The target was an ArsR/SmtB family metalloregulator transcription factor from an unclassified Streptomyces.

Target sequence: MAGLKAMADPARLQILYLIQQAPAGELCVCDLTDSLGLSQPAVSRHLKILAMAGLLAREQRGTWAWFSLVPSALRDLQDRVFGSAVPH

Starting minibinder sequence: SLNNFFSELGFYRELYKAAQESATEKIEEAIEAAEEGDEEETEELLEEAKTDLKIAYEARQRLKELEAQ

Co-folded model of the target and the binder:
């Protein structure tokens, strides 16, 4: 799994954080383009990378795809990226 | 409901690191593109590096606020 590599990019980290902070736990492509100041093709490419790494789940709803975090994949990465420094 | 995968402090620490590394890589690629005479690619990479450096600066400022908390 290429989860650590997928997280080694500032835009992809921002995407994950924005989705985590979303009240419903999900965001669409349009929300992300506005927040990041990136083009839709650039945001879609980052989302594809994250989804292929297993970090996001994708659901098409009409015109827009919606993305949510995959908790089990993120928990595994959390232990490798943040967990050793987190206890307190 | 959502995991707390990122603490706010943890997120900005990782963002700062990733943005600095990304900027460094793009500057190195821009130097290579310039040596090859590809001025359009050089300018594009430098602009992307500037964006990364702005992200790193803003992340650092947020870290200072959180650490002074």
């Amino acid at each position: 799994m290429a989860g650590l590599k997928a997280m080694a990019d500032p835009a992809r980290l921002q995407i994950l954080y924005l989705i985590q902070q979303a009240p419903a736990g999900e965001l669409c492509v349009c929300d992300l383009t506005d927040s990041l100041g990136l083009s839709q093709p650039a945001v879609s490419r980052h989302l594809k990378i994250l989804a292929m790494a297993g970090l996001l789940a994708r659901e098409q709803r009409g015109t827009w795809a919606w993305f949510s975090l995959v908790p089990s994949a993120l928990r595994d990465l959390q232990d490798r990226v943040f967990g050793s420094a987190v206890p307190h | 409901s959502l995991n707390n995968f990122f603490s706010e402090l943890g997120f900005y620490r990782e963002l700062y690191k990733a943005a600095q590394e990304s900027a460094t890589e793009k500057i190195e690629e821009a130097i290579e593109a310039a040596e090859e005479g590809d001025e359009e690619e050089t300018e594009e990479l430098l602009e992307e590096a500037k964006t990364d450096l702005k992200i790193a600066y803003e992340a650092r400022q947020r870290l200072k606020e959180l650490e002074a908390q």

All structures and outcomes were computed predictions, not experimental measurements.

The first candidate carried the binder substitutions Phe5Leu, Phe6Leu and Ala19Val. In the binder's N-terminal loop, Phe5 had contacted target Met7, Leu74, Leu77, Gln78 and Phe82, and Phe6 target Met7, Leu13, Leu16, Tyr17, Gln20 and Phe82; both formed backbone hydrogen bonds to Gln20. Ala19, in helix 1, had touched target Pro10. The candidate greatly underperformed the starting design, the initial reference, in silico. No reliable binding mode emerged, perhaps because leucines underfilled the hydrophobic site.

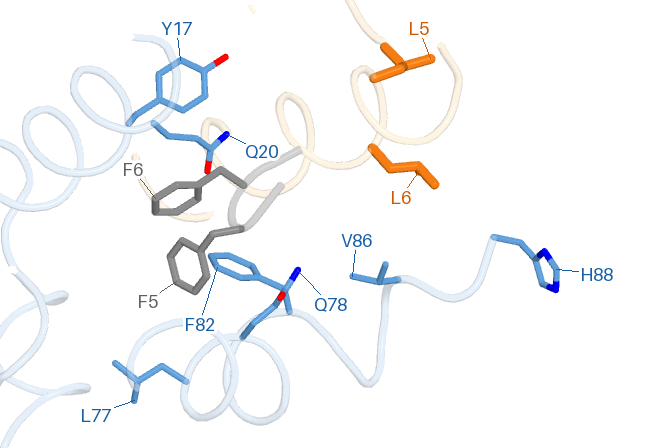
Phe5Leu and Phe6Leu (old side chains gray, new orange) with target residues in blue, including Tyr17, Gln20, Leu77 and Phe82. Each close-up shows one of several predicted models, with close polar atoms joined by dashes; the text counts only contacts that most of the models share.

Next came Asn4Arg, Phe5Glu and Glu14Gln. Loop residue Asn4, beside Phe5, had grazed target Gln20 and Gln78, while Glu14 in helix 1 had rested on target Val81 and Phe82. This combination underperformed badly in silico. Its placement was uncertain, plausibly because Glu5 brought charge into nonpolar surroundings.

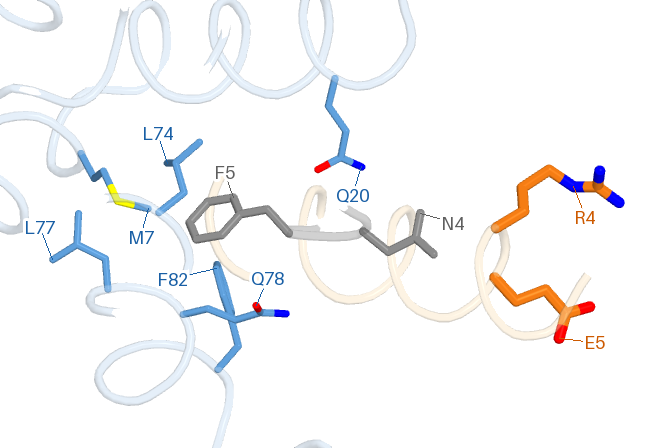
Phe5Glu and Asn4Arg with target Met7, Gln20, Leu74 and Gln78.

Asn4Pro and Phe6Leu altered the loop near target Gln20, and Leu15Ile replaced a helix 1 contact with target Pro10 and Gln14. In silico, the candidate fell far below the reference. With no dependable complex predicted, a stiffer loop, a lost ring and helical β-branching all remained possible causes.

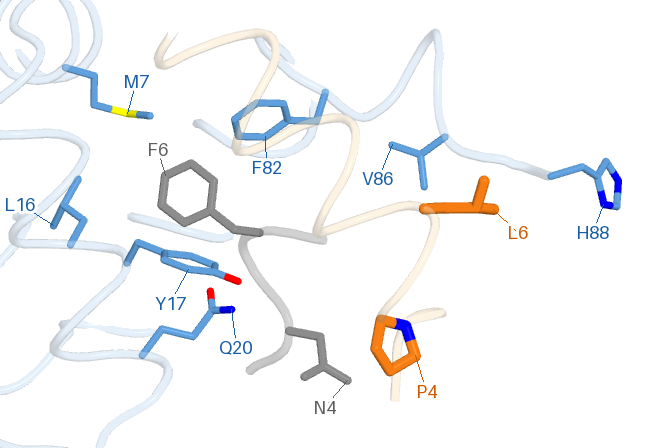
Phe6Leu and Asn4Pro with target Leu16, Tyr17, Gln20 and Phe82.

The fourth candidate combined Leu2Asn, Phe11Tyr and Glu14Leu. Loop residue Leu2 had brushed target Gln20, Phe11 in helix 1 had lain against target Leu13, Gln14 and Tyr17, and Glu14 against target Val81 and Phe82. It outperformed the reference in silico and replaced it. Asn2 and Tyr11 kept the earlier contacts, while Leu14 only skimmed target Leu13. Removing a charge beside hydrophobic residues may have helped, but the contacts did not explain the gain.

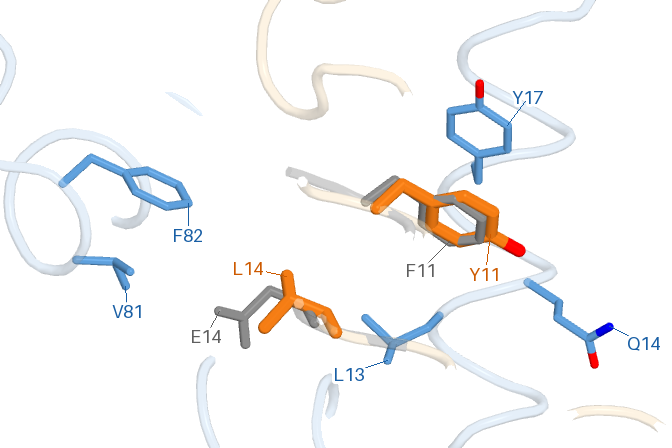
Phe11Tyr and Glu14Leu with target Leu13, Gln14, Tyr17, Val81 and Phe82.

Asn2Leu and Tyr11Phe restored the original residues near target Gln20 and Tyr17, while Leu14Arg changed the light contact with target Leu13. The result underperformed heavily in silico and had no credible placement. It differed from the starting design only at position 14, suggesting that arginine suited this hydrophobic patch poorly.

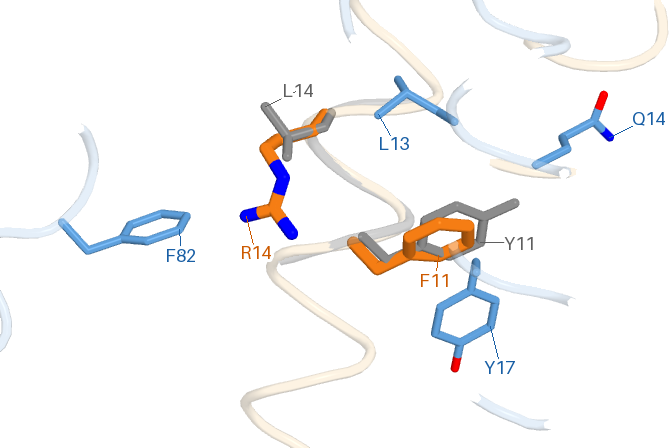
Tyr11Phe and Leu14Arg with target Leu13, Gln14, Tyr17 and Phe82.

Phe5Leu returned with Glu8Phe and Leu15Phe. Phe5 had sat against target Met7, Leu74, Leu77 and Gln78, Glu8 in helix 1 had grazed target Tyr17, and Leu15 had met target Pro10 and Gln14. In silico, this set underperformed by a wide margin. The interface was unresolved; too little bulk at position 5 or too much at 15 could have been responsible.

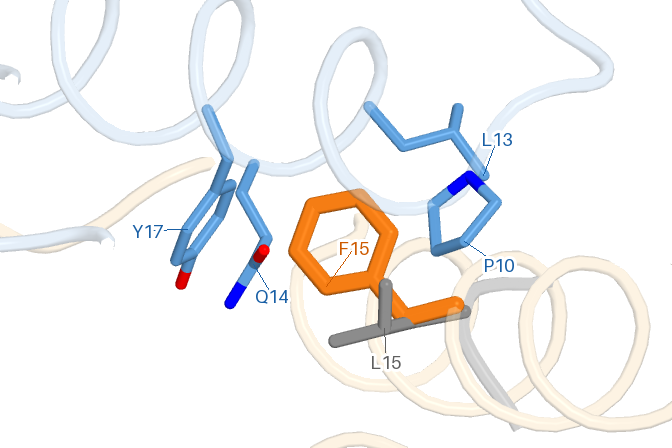
Leu15Phe with target Pro10, Leu13, Gln14 and Tyr17.

Glu8Leu, Tyr12Phe and Ser22Lys all lay in helix 1. Glu8 had brushed target Tyr17, Tyr12 had no stable partner, and Ser22 had touched target Pro10. The candidate severely underperformed in silico, without a trustworthy complex. A long lysine may have crowded Pro10.

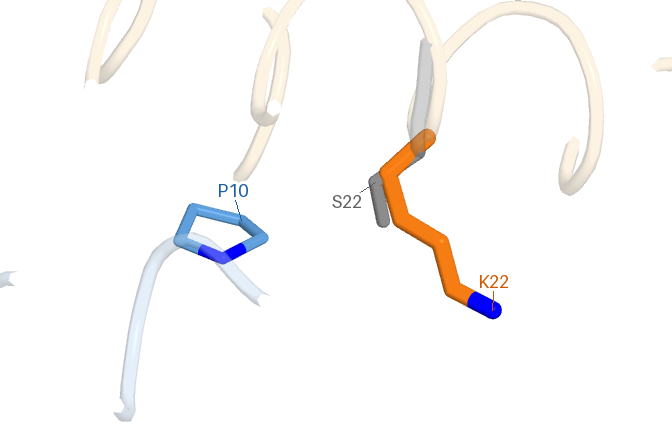
Ser22Lys with target Pro10.

The eighth candidate introduced Asn2Tyr, Asn4Ser and Tyr11Trp. Both asparagines had made little or no contact, whereas Tyr11 had covered target Leu13, Gln14 and Tyr17. It underperformed sharply in silico. No binding mode was clear, possibly because tryptophan was too large for that surface.

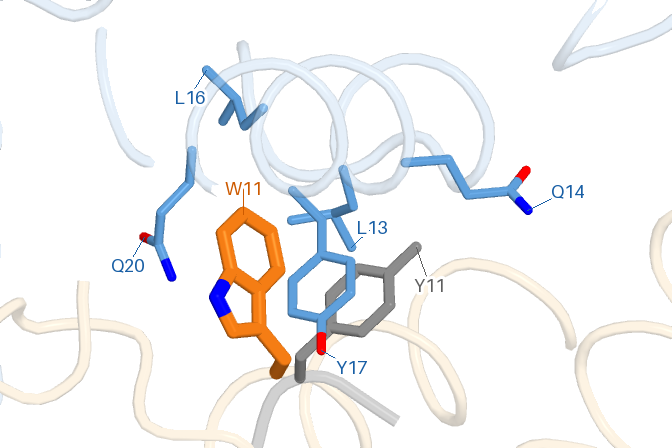
Tyr11Trp with target Leu13, Gln14 and Tyr17.

Asn4Ser, at a position then without steady contact, was joined by Phe5Val and Ala18Gln. Phe5 had occupied the patch around target Leu74, and Ala18 in helix 1 had faced target Pro10. Together they greatly underperformed in silico, leaving the binder's position uncertain. Valine probably lacked the ring's reach, and glutamine may have needed more room.

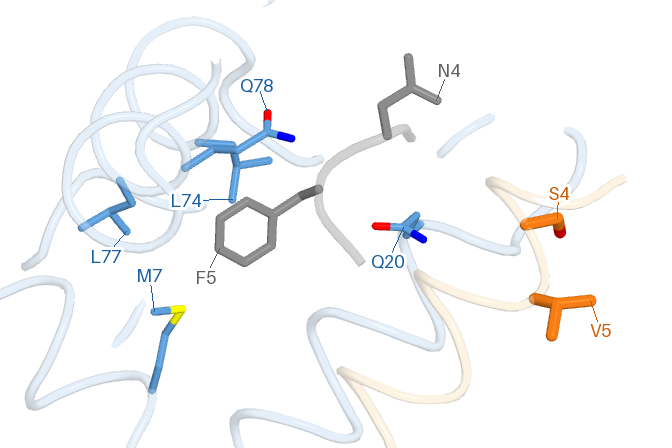
Phe5Val and Asn4Ser with target Met7, Leu74, Leu77 and Gln78.

Phe6Tyr, Leu15Ile and Ala19Glu followed. Phe6 had nestled among target Leu13, Leu16, Tyr17 and Gln20, while Leu15 and Ala19 had shared target Pro10. In silico, the candidate underperformed markedly. No reliable contacts could be assigned, though burying a hydroxyl or carboxylate could have been costly.

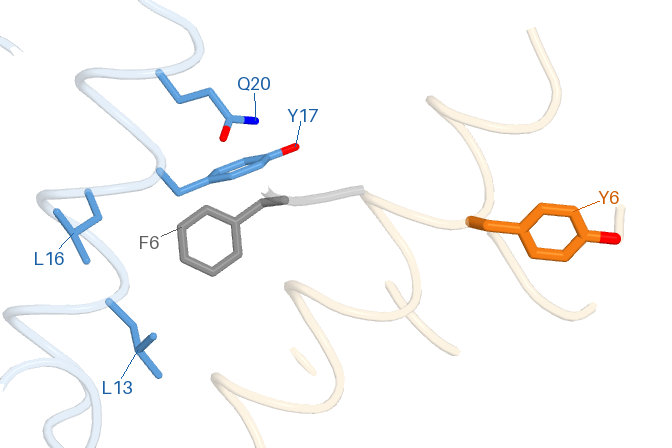
Phe6Tyr with target Leu13, Leu16, Tyr17 and Gln20.

Another candidate carried Tyr12His, Leu15His and Ile55Val. Tyr12 had stayed off the target, while Leu15 and the helix 2 residue Ile55 had both contacted target Pro10. It ranked far below the reference in silico and gave no convincing complex, perhaps through poorer hydrophobic cover of the proline.

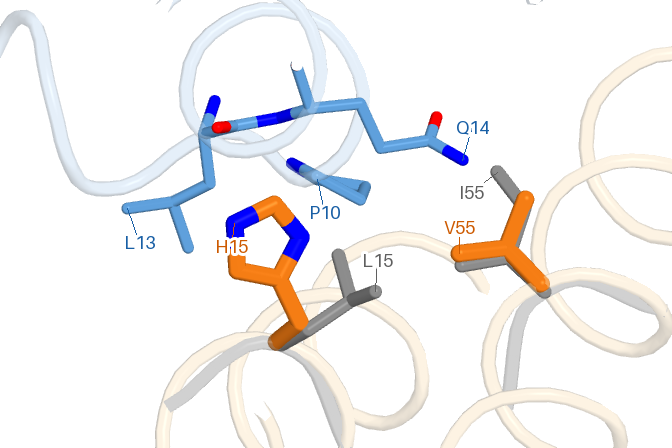
Leu15His and Ile55Val with target Pro10, Leu13 and Gln14.

Asn4Gln, Phe5Ala and Leu14Tyr changed, respectively, an unengaged loop position, the ring against target Leu74 and Leu77, and a faint contact with target Leu13. The trio underperformed severely in silico. Its placement was unreliable, and the cavity expected from alanine was a likely contributor.

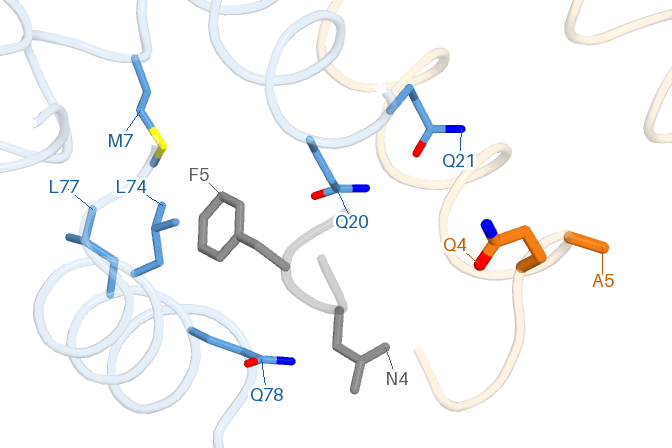
Phe5Ala and Asn4Gln with target Met7, Gln20, Leu74 and Leu77.

Phe5Leu, Tyr11Met and Ala18Val replaced residues lying against target Leu77, Tyr17 and Pro10, respectively. By a large margin, the candidate underperformed in silico. No dependable interface appeared, consistent with a need for aromatic rings, although no substitution was isolated.

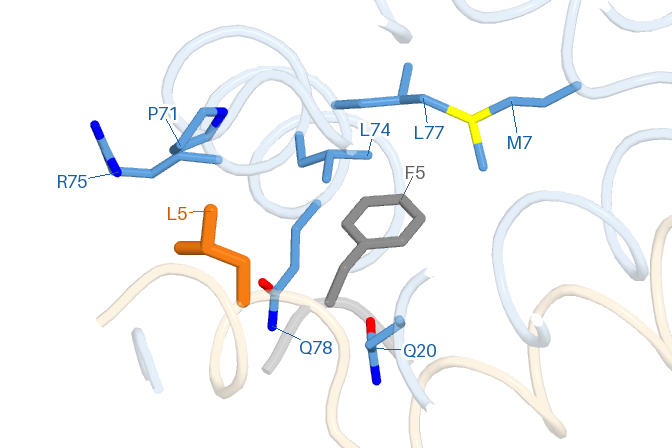
Phe5Leu with target Met7, Leu74, Leu77 and Gln78.

The fourteenth candidate made Asn4Asp in the loop, Ile27Arg in helix 1 and Glu47Ser in helix 2. None of the old residues had steadily touched the target. It greatly outperformed the reference in silico, and all three substitutions were carried forward. Asp4 lay against target Gln20 and formed a backbone hydrogen bond to target Gln78, while binder Leu14 gained contact with target Val81. Arg27 and Ser47 stayed off the interface. Aspartate may have settled the loop, but the other substitutions could have contributed indirectly.

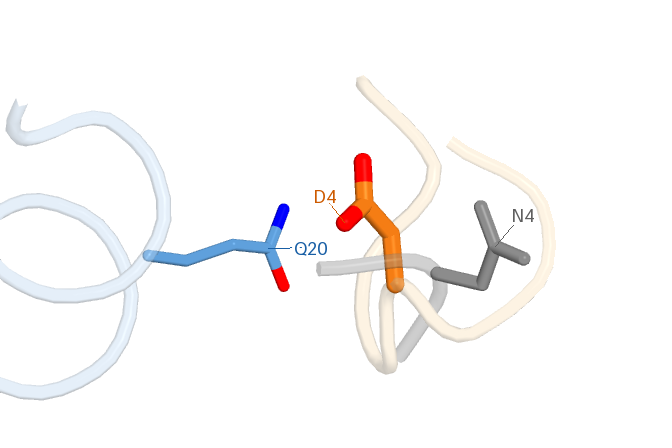
Asn4Asp with target Gln20.

Ser7Thr in the loop, Glu29Gln in helix 1 and Leu63Ile in helix 2 also replaced residues without lasting target contacts. This candidate roughly matched the reference in silico and was not adopted. The new residues found no partners either, which probably explained the tie.

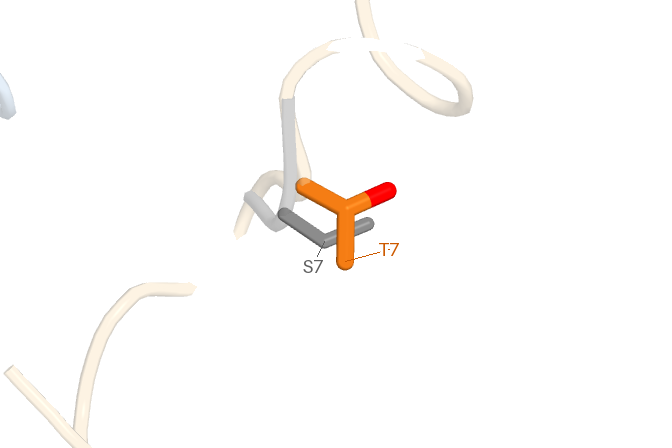
Close-up of the binder substitution Ser7Thr.

Tyr11Arg, Ala19Met and Ser22Thr came next. Tyr11 had covered target Leu13, Gln14 and Tyr17, and both small residues had adjoined target Pro10. In silico, the combination underperformed heavily. The complex was ill defined, possibly through loss of the ring or crowding at the proline.

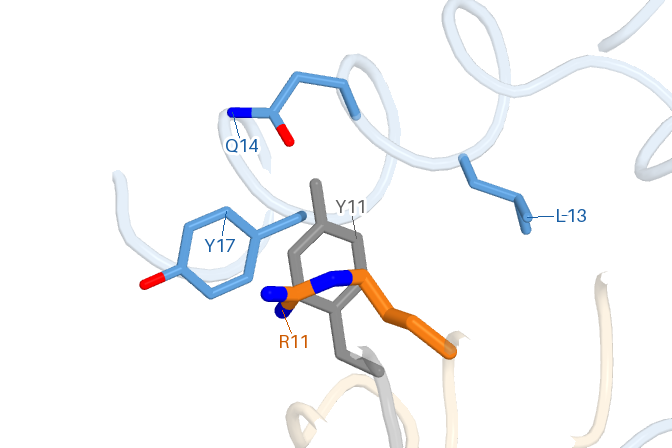
Tyr11Arg with target Leu13, Gln14 and Tyr17.

Tyr11Lys, Leu14Arg and Ala19Leu altered the ring beside target Tyr17, the leucine now on target Val81 and Phe82, and the alanine at target Pro10. They greatly underperformed in silico, with no credible binding mode. Positive charges on largely nonpolar surfaces offered one explanation.

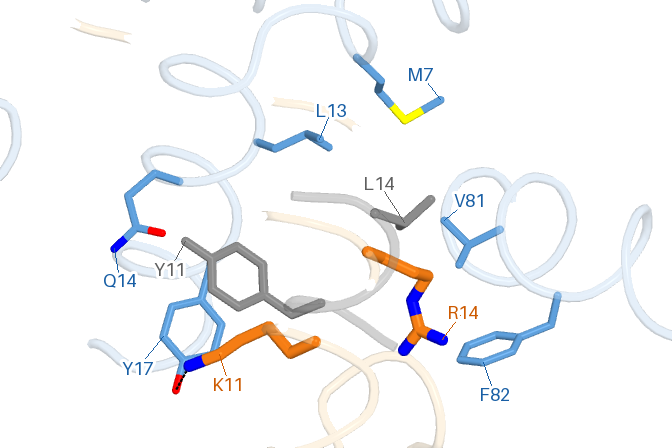
Leu14Arg and Tyr11Lys with target Leu13, Tyr17, Val81 and Phe82.

Phe6Leu was combined with Tyr11Phe and Tyr16Phe. Phe6 and Tyr11 had shared target Leu13 and Tyr17, while binder Tyr16 in helix 1 had no steady partner. The candidate underperformed in silico. Leu6 kept the backbone hydrogen bond to target Gln20 but traded its packing on Leu13, Leu16, Tyr17 and Gln20 for target Phe82. Phe11 preserved its contacts, Phe16 made none, and binder Leu14 gained target Leu13. Lost packing at position 6 seemed the likeliest cause.

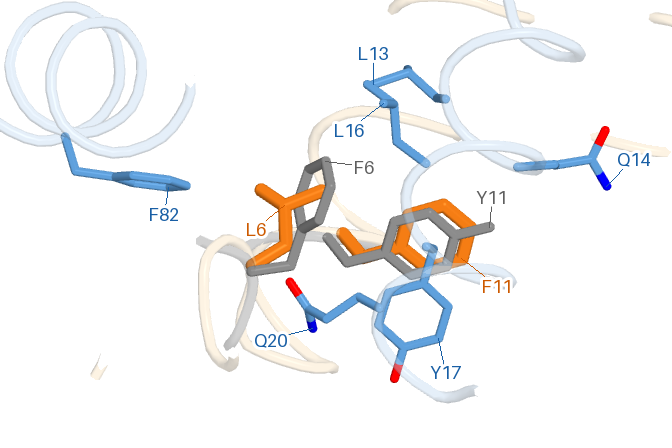
Phe6Leu and Tyr11Phe with target Leu13, Leu16, Tyr17, Gln20 and Phe82.

The nineteenth candidate carried Tyr11Phe, Leu14Met and Leu15Tyr. Tyr11 had touched target Leu13, Gln14 and Tyr17, Leu14 target Val81 and Phe82, and Leu15 target Pro10 and Gln14. It underperformed sharply in silico. Phe11 held the same contacts, Met14 shifted to target Met7 and Leu13, and Tyr15 stayed on Pro10 while hydrogen bonding to Gln14. That bond apparently did not offset the altered packing.

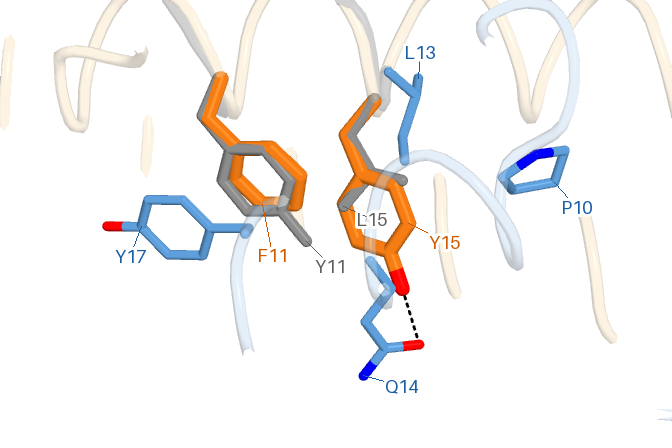
Tyr11Phe and Leu15Tyr with target Pro10, Leu13, Gln14 and Tyr17.

The best design was the fourteenth candidate, carrying Leu2Asn, Asn4Asp, Phe11Tyr, Glu14Leu, Ile27Arg and Glu47Ser. It far outperformed the starting design in silico, with a confidently predicted interface.

Final sequence: SNNDFFSELGYYRLLYKAAQESATEKREEAIEAAEEGDEEETEELLSEAKTDLKIAYEARQRLKELEAQ

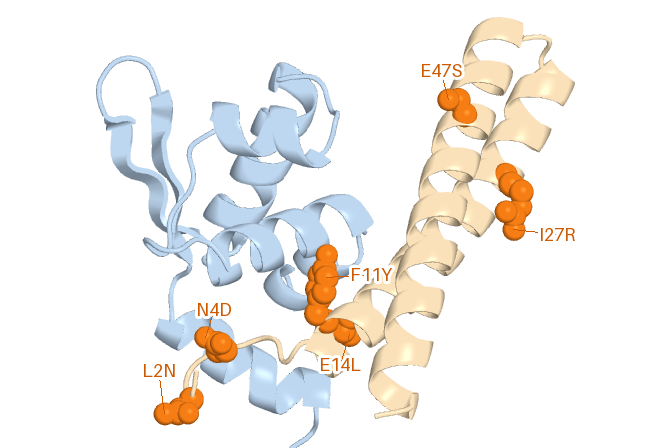
The final complex, with the target pale blue, the binder pale orange and the side chains changed from the start as orange spheres.

Overall, the predictions favored phenylalanines at binder positions 5 and 6, the first against target Met7, Leu74, Leu77, Gln78 and Phe82 and the second against target Leu13, Leu16, Tyr17 and Gln20. Aspartate at position 4 completed a loop with backbone hydrogen bonds to target Gln20 and Gln78. Along the binder's first helix, they favored an aromatic Tyr11 over target Leu13, Gln14 and Tyr17, a hydrophobic Leu14 at target Val81 and Phe82, and Leu15 with the small Ala18, Ala19 and Ser22 around target Pro10. They disfavored candidates that shrank the loop rings or made them polar, put positive charge at 11 or 14, or added bulk around the target proline. Because substitutions came in groups, these preferences for individual positions remained inferences.